# Designing a nanobody against a DUF5615 domain-containing protein

The target is a bacterial DUF5615 domain-containing protein.

Target sequence: MKFKIDENLPIELVNILQKAGYDAVSVLEESLRGCSDDMIVSVCKDEDRVLITLDTDFADICNYPPQKLPGIMVLRLRRYDKNHILKVVQRLILLLSVRPLKSRLWIVEETRVRIRE

Starting nanobody, numbered sequentially: QVQLQESGGGLVQAGGSLRLSCAASGTTDRILAMGWYRQAPGKEREFVAAISRSGKTNYADSVKGRFTISRDNAKNTVYLQMNSLKPEDTAVYYCAVLVLISDGDIVLLYWGQGTQVTVSS

Folding the sequences together gives this model.
């Protein structure tokens, strides 16, 4: 499973996912900084990468139907400081290990994950 | 509700082995997966290994080939066999359980209290 980390997320997420055995890259490490939402989605589709983002617009299944994409993970947290985001993503590794994210929308909160298809 | 009880931690020489156990009790019929995390002093809690209800396993790169996760579904117990232990494996090891609710649309994570593993050189 491969991931694209959106520009407003900590770069340290790449390391967390890589240590867990996943292929992850950040928008910040590529020539994609500041590109449109449609551009990011197109790149994720071409690279077969699940998008991880803070932007709740990607949770709109009418605009971004998950079955036509590699998958989307939207973090909908109470706080967005770096250490909190990193702790939440560490906890998700167990779920990633046992559930496919392909063509799914995951809405991630501190204590639960909602899965849409 | 799910309650988790870890056991099997302790002090061991480098190159040695330990076996951790975690028993889940309470409302266990919707457990999707069980696994282990660890937290070394001054570091963040990190993933170690997972096993699904069907027996599918996943391991962190740092433990692959040395650690083996297994489960006893009848007892809702997960085990972590840790071989070829290194001082960098020293940490508190936490059992973790994923539970499906609401027809599988929602997943909750439960933690154990942790068990100390200390590997001396």
């Amino acid at each position: 499973m491969k991931f694209k980390i959106d520009e407003n997320l900590p770069i340290e997420l790449v390391n967390i996912l890589q240590k867990a055995g996943y292929d992850a890259v950040s928008v910040l490490e590529e020539s994609l900084r500041g590109c449109s939402d449609d551009m990011i989605v197109s790149v994720c589709k071409d690279e077969d990468r699940v998008l991880i983002t803070l932007d709740t617009d990607f949770a709109d299944i009418c605009n971004y139907p998950p079955q036509k994409l590699p998958g989307i993970m939207v973090l909908r947290l109470r706080r967005y400081d770096k250490n909190h985001i990193l702790k939440v993503v560490q906890r998700l590794i167990l779920l990633l290990s046992v559930r496919p994210l392909k063509s799914r929308l995951w809405i991630v909160e501190e204590t639960r994950v909602r899965i849409r298809e | 509700q799910v309650q988790l009880q870890e056991s099997g931690g302790g002090l061991v020489q480098a190159g040695g082995s330990l076996r951790l156990s975690c028993a889940a009790s309470g409302t266990t019929d919707r457990i999707l997966a069980m696994g282990w995390y660890r937290q070394a002093p001054g570091k963040e809690r990190e993933f170690v290994a997972a096993i699904s209800r069907s027996g599918k396993t996943n391991y962190a790169d740092s433990v692959k080939g040395r650690f083996t996760i297994s489960r006893d579904n009848a007892k809702n117990t997960v085990y972590l066999q840790m071989n070829s232990l290194k001082p960098e494996d020293t940490a508190v090891y936490y059992c973790a359980v994923l539970v499906l609710i609401s027809d599988g649309d929602i997943v909750l994570l439960y933690w154990g209290q942790g068990t100390q593993v200390t590997v001396s050189s």

All structures and outcomes here are computed, with binding judged from predicted interfaces rather than measured.

## Design 1: A33T

The nanobody's Ala33, in CDR1, rests against target Val98. Swapping it for threonine is predicted to be severely damaging. The complex no longer has a reliable pose, perhaps because a branched side chain cannot fit so close to the target helix. The starting design remains the baseline.

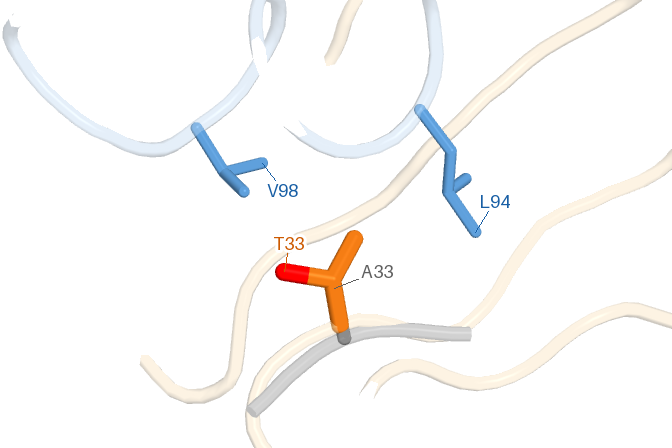
A33T beside target Leu94 and Val98, with the old side chain gray, the new one orange and target residues blue. Dashes in these pictures mark polar contacts in a single prediction; the text counts only contacts that most of the models share.

## Design 2: Y59L and L109I

In the binder, Tyr59 of CDR2 grazes target Ala20, while Leu109 of CDR3 lies against target Arg91. The paired swap is predicted to be neutral and is not kept. Leu59 makes no lasting target contact, and Ile109 only brushes target Arg91, Leu94 and Thr111.

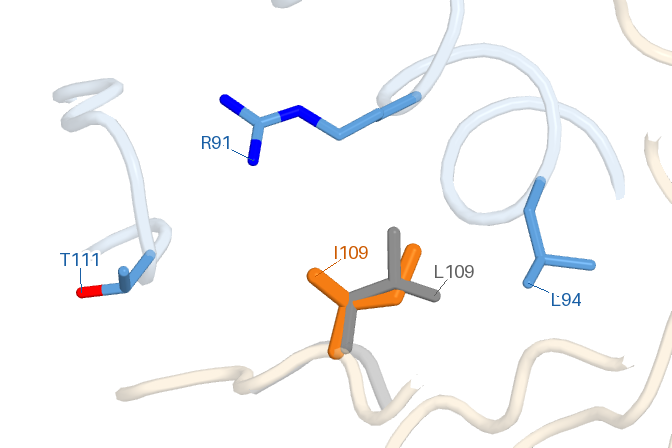
L109I with target Arg91, Leu94 and Thr111.

## Design 3: L109I

Here binder Leu109, which leans on target Arg91, becomes isoleucine alone. This is predicted to be tolerated, leaving the baseline unchanged. The same light contacts appear, suggesting that leucine's packing here is worth little and that Y59L had little effect in the preceding pair.

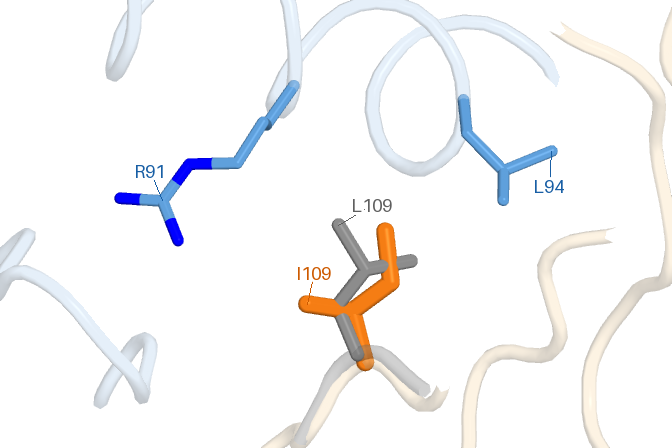
L109I with target Arg91 and Leu94.

## Design 4: A96W and L98V

Both swaps fall in CDR3, where Ala96 skims target Leu94 and Leu98 packs against target Leu94 and Leu95. Together they are predicted to be strongly deleterious and are discarded. No dependable pose emerges. Tryptophan may crowd the interface, or the shorter valine may leave a gap; the pair cannot separate these possibilities.

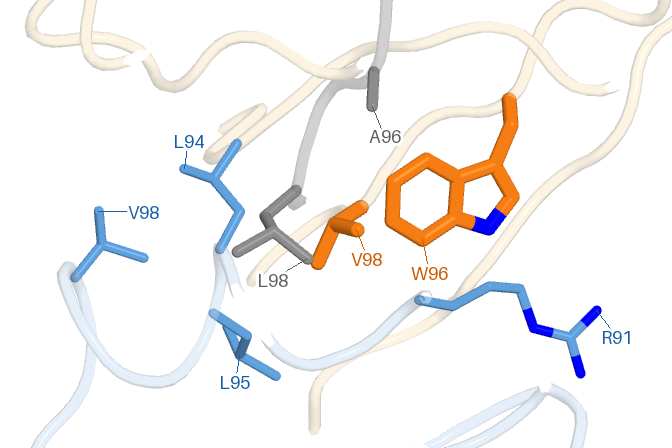
A96W and L98V near target Arg91, Leu94, Leu95 and Val98.

## Design 5: A50M

Ala50, in CDR2, lightly touches target Leu94 and Ser97. Methionine here is predicted to be deleterious, so alanine stays. Met50 packs against both residues, and the backbone of binder Gly104 gains a hydrogen bond to target Arg99. However, binder Ser52 and Asn58 lose their packing on target Val98 and Ser97, respectively. The longer side chain probably props CDR2 away from the helix.

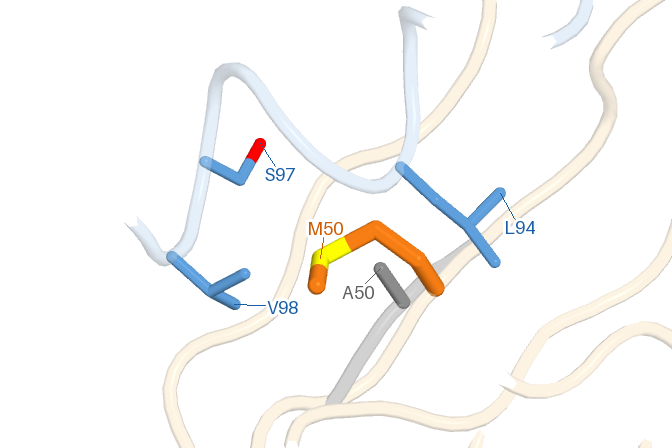
A50M facing target Leu94, Ser97 and Val98.

## Design 6: M34R and V107R

Met34, in CDR1, has only a glancing contact with target Leu94. Val107, in CDR3, packs against target Leu95 and pairs its backbone with that of target Val113. Replacing both with arginine is predicted to be highly beneficial, and this design becomes the baseline.

Arg34 still only grazes Leu94, but CDR3 rearranges. Arg107 lies against target Thr111, while binder Ile106 leaves target Arg112 and takes over the packing on Leu95. Binder Gly104 forms a backbone hydrogen bond with target Ile115, and binder Asp105 makes a salt bridge with Arg112. The loop appears to slide along the target strand into a better register, although neither swap can be credited alone.

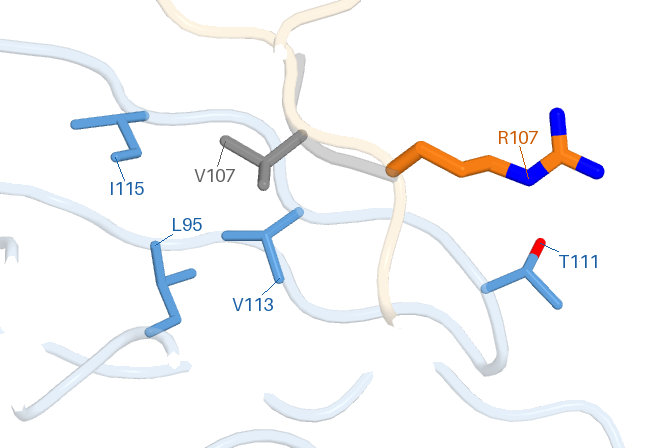
V107R with target Leu95, Thr111, Val113 and Ile115.

## Design 7: G35N

Gly35, in CDR1, sits just within reach of target Leu94. The swap to asparagine is predicted to be very damaging and is dropped. The binder finds no convincing pose, plausibly because a polar side chain is forced into a tight space against a hydrophobic leucine.

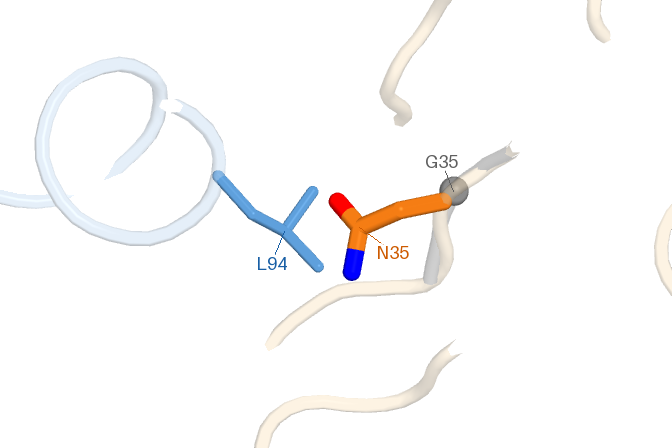
G35N, laid onto the baseline's pose, beside target Leu94.

## Design 8: L109N

In the current baseline, CDR3's Leu109 packs against target Arg91 and Leu94. Asparagine is predicted to be advantageous and is carried forward. Its amide hydrogen-bonds to the backbone of Arg91, and neighboring binder Leu108 gains packing on target Leu95. Since isoleucine made no difference earlier, a polar group that can engage the backbone seems more useful here than hydrophobic bulk.

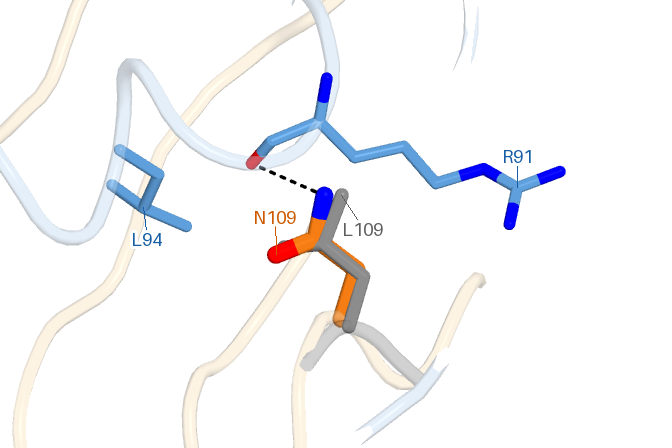
L109N next to target Arg91 and Leu94.

## Design 9: N58F and I106L

Asn58, in CDR2, rests on target Ser97. Ile106, in CDR3, packs against target Leu95 and Ile115 and shares a backbone hydrogen bond with target Val113. The two swaps are predicted to be deleterious in combination, and the baseline stands.

Leu106 preserves isoleucine's contacts, and Phe58 reaches target Val98 as well as Ser97. Yet binder Leu32 loses target Arg99, and binder Leu108 loses Leu95. Either swap might have nudged the loops out of place.

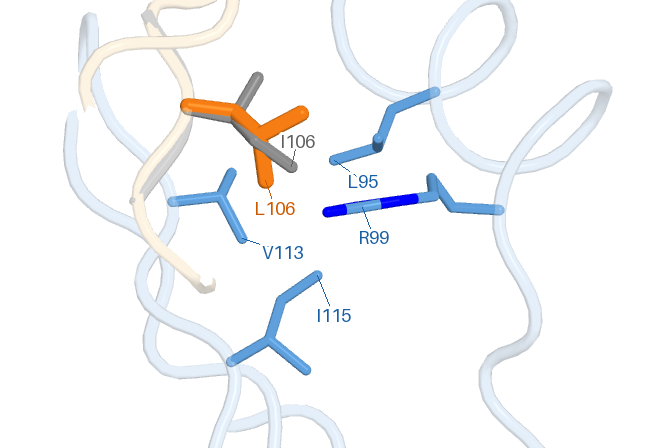
I106L among target Leu95, Arg99, Val113 and Ile115.

## Design 10: A33G

This swap removes the methyl group with which binder Ala33 contacts target Val98. The change is predicted to be beneficial, giving a new baseline. Gly33 scarcely meets Val98, but binder Asn58 now hydrogen-bonds to target Ser97 and to the backbone of target Ala20. Together with the threonine result, this suggests that less bulk at position 33 lets CDR2 settle against the target.

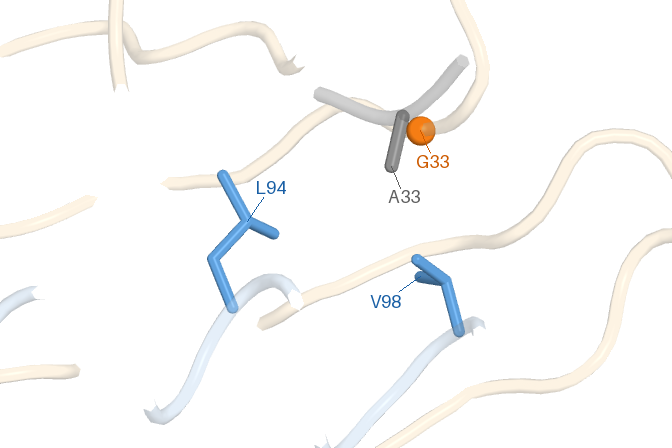
A33G beside target Leu94 and Val98.

## Design 11: V97I and L98P

Within CDR3, Val97 brushes target Leu94, and Leu98 lies against target Leu94 and Leu95. The pair of swaps is predicted to be tolerated but is not adopted. Both new residues keep those contacts; binder Phe47 gains packing on Leu94, while binder Leu108 loses target Arg112. Proline's compact, nonpolar ring can apparently stand in for leucine, at least alongside Ile97.

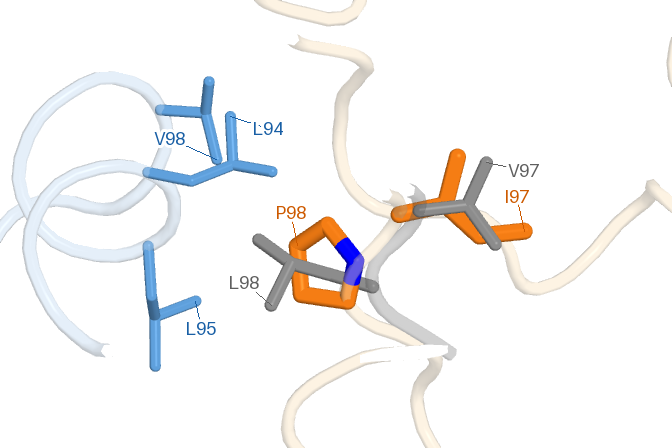
V97I and L98P with target Leu94, Leu95 and Val98.

## Design 12: L98W and D105G

Binder Leu98 contacts target Leu94 and Leu95, while Asp105, further along CDR3, packs and forms a salt bridge with target Arg112. Swapping both is predicted to be severely deleterious, and neither change is kept.

Trp98 retains only Leu95, and Gly105 gives up the salt bridge, merely grazing target Val113. Binder Asn109 picks up target Thr111, but framework Tyr37 loses its packing on target Gln90 and Leu94 and its hydrogen bond to the Leu94 backbone. Crowding by tryptophan and loss of the charge pair could both contribute.

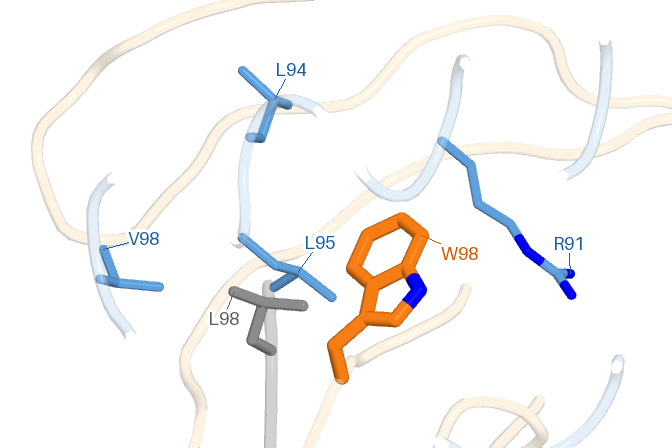
L98W near target Arg91, Leu94, Leu95 and Val98.

## Design 13: R107S

Arg107, in CDR3, lies against target Thr111. Shortening it to serine is predicted to be neutral, so arginine remains. Ser107 touches Thr111 only faintly. Binder Asn109 trades its hydrogen bond to target Arg91 for packing on Thr111, and binder Leu108 loses target Leu92 and Arg112. Arginine's length and charge thus seem dispensable, and the nearby contacts can evidently shift at little cost.

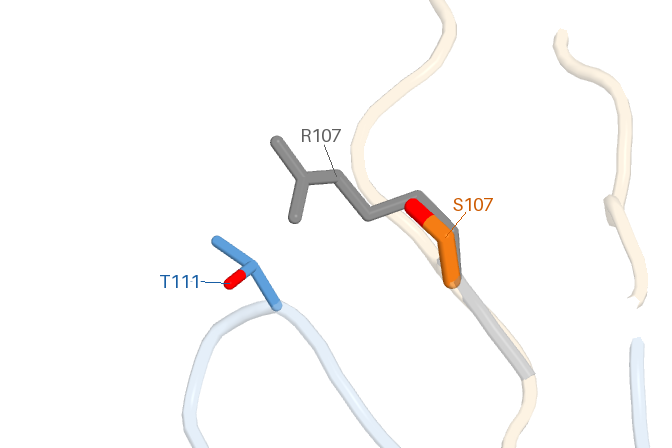
R107S next to target Thr111.

## Design 14: L98F

Binder Leu98, seated on target Leu94 and Leu95, is now swapped alone. Phenylalanine is predicted to be damaging and is set aside. It keeps both contacts and adds target Arg91, to which the backbones of binder Val97 and Leu108 also hydrogen-bond.

However, Leu108 loses target Leu92 and Leu95, binder Asn109 loses its hydrogen bond to Arg91, and binder Arg107 approaches the like-charged target Arg112. The ring probably displaces the neighboring loop, in keeping with the result for the tryptophan-containing pair.

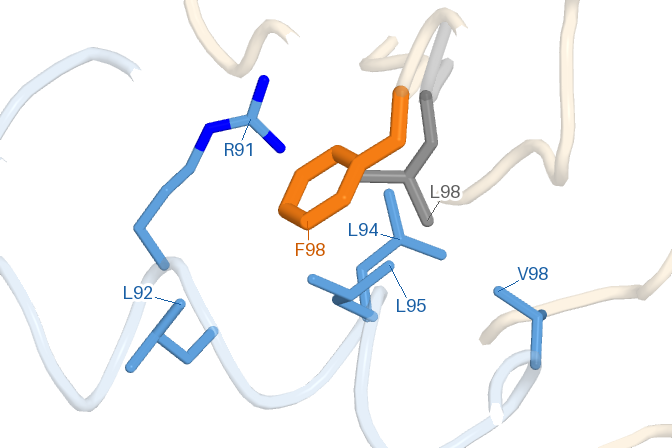
L98F among target Arg91, Leu92, Leu94, Leu95 and Val98.

## Design 15: S52A

Ser52, in CDR2, sits against target Val98. Alanine is predicted to be tolerated, and the baseline is retained. The contact survives, so the hydroxyl appears unnecessary beside this nonpolar residue.

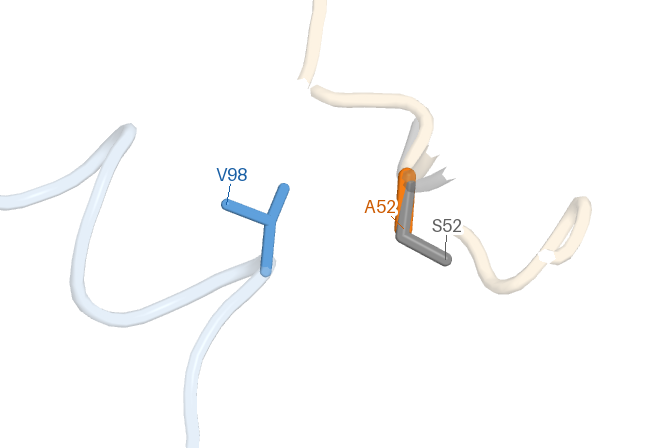
S52A against target Val98.

## Design 16: G104Q

Gly104, in CDR3, pairs its backbone with that of target Ile115. A glutamine here is predicted to be neutral and is not carried forward. The hydrogen bond persists, as is reasonable for one that needs no side chain. Binder Leu32 gains packing on target Val98, and the backbone of binder Asp103 bonds to target Arg99, without evident benefit.

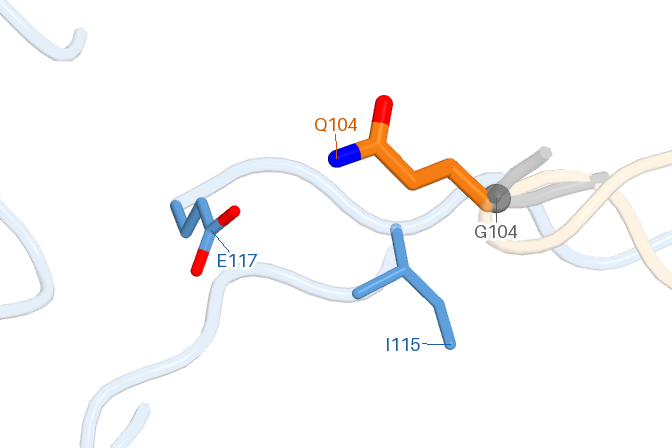
G104Q near target Ile115 and Glu117.

## Design 17: A50L

Binder Ala50, in slight contact with target Leu94 and Ser97, becomes leucine. The swap is predicted to be highly damaging and is rejected. Leu50 packs against both residues, but binder Tyr37 loses its packing on Leu94, and binder Asn58 loses both its packing and its hydrogen bond with Ser97. As with methionine, added bulk seems to wedge the surfaces apart.

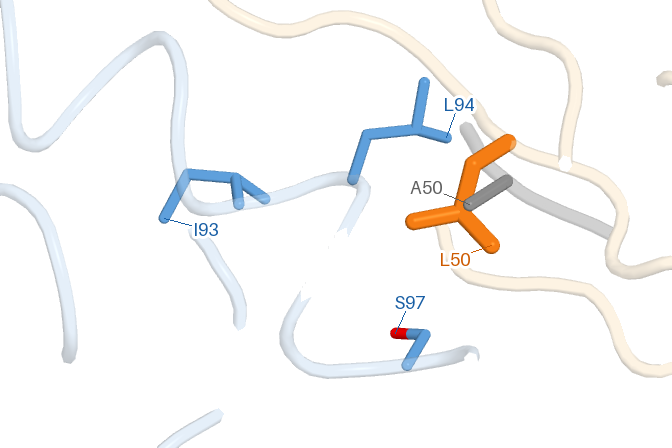
A50L facing target Ile93, Leu94 and Ser97.

## Design 18: D105E

Asp105, in CDR3, lies against target Arg112 and forms a salt bridge with it. Lengthening it to glutamate is predicted to be neutral, so aspartate stays. Both interactions remain, presumably because the flexible arginine can meet a carboxylate at either distance.

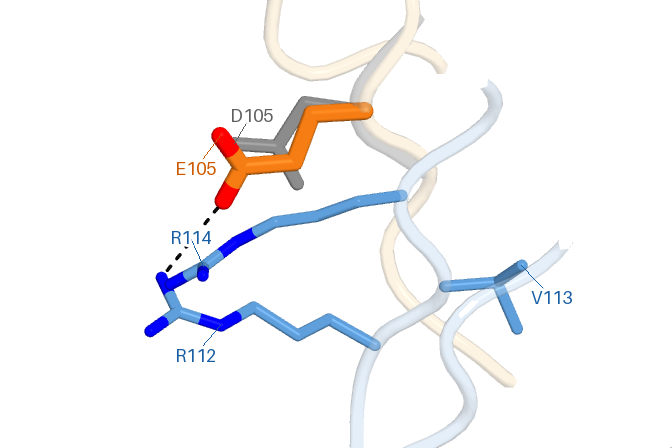
D105E with target Arg112, Val113 and Arg114.

## The resulting nanobody

Design 10 is the best overall, carrying A33G, M34R, V107R and L109N. Its interface is modelled with confidence, and its predicted binding is far better than that of the starting design.

Final sequence: QVQLQESGGGLVQAGGSLRLSCAASGTTDRILGRGWYRQAPGKEREFVAAISRSGKTNYADSVKGRFTISRDNAKNTVYLQMNSLKPEDTAVYYCAVLVLISDGDIRLNYWGQGTQVTVSS

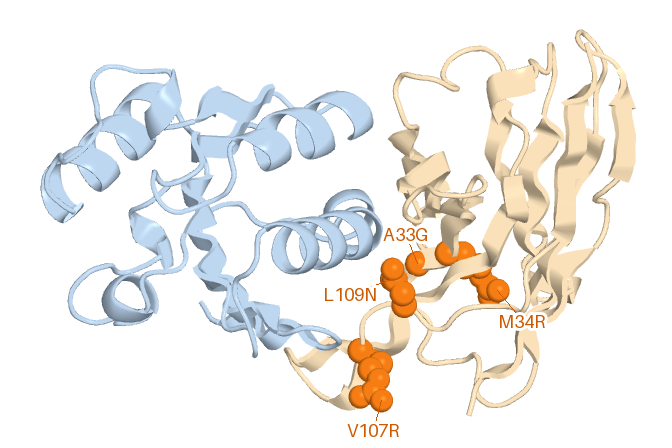
The final complex, with the target pale blue, the binder pale orange and side chains that differ from the start as orange spheres.

## What this target wants from a binder

The predictions favor a close fit along the target helix spanning Lys87 to Val98. The binder's framework supplies much of it, although these residues were never varied: Tyr37 packs and hydrogen-bonds along the helix, Phe47 meets target Ile93, Trp111 meets target Arg91, and Glu44 forms a salt bridge with target Lys87.

They also favor a CDR3 that pairs with the target strand, through backbone bonds from binder positions 104, 106 and 108 to target Ile115, Val113 and Thr111. Aliphatic side chains at binder positions 98, 106 and 108 cover the hydrophobic patch around target Leu95. Either acidic residue at binder position 105 complements target Arg112, and asparagines at binder positions 58 and 109 supply hydrogen bonds. Binder positions 52, 104 and 107 accept the alternatives tried.

Above all, the predictions favor very small residues facing the helix: glycine at binder positions 33 and 35, and alanine at 50. Larger side chains there, or an aromatic ring at binder position 98, are best avoided, since any packing they add appears to cost more in the surrounding interface.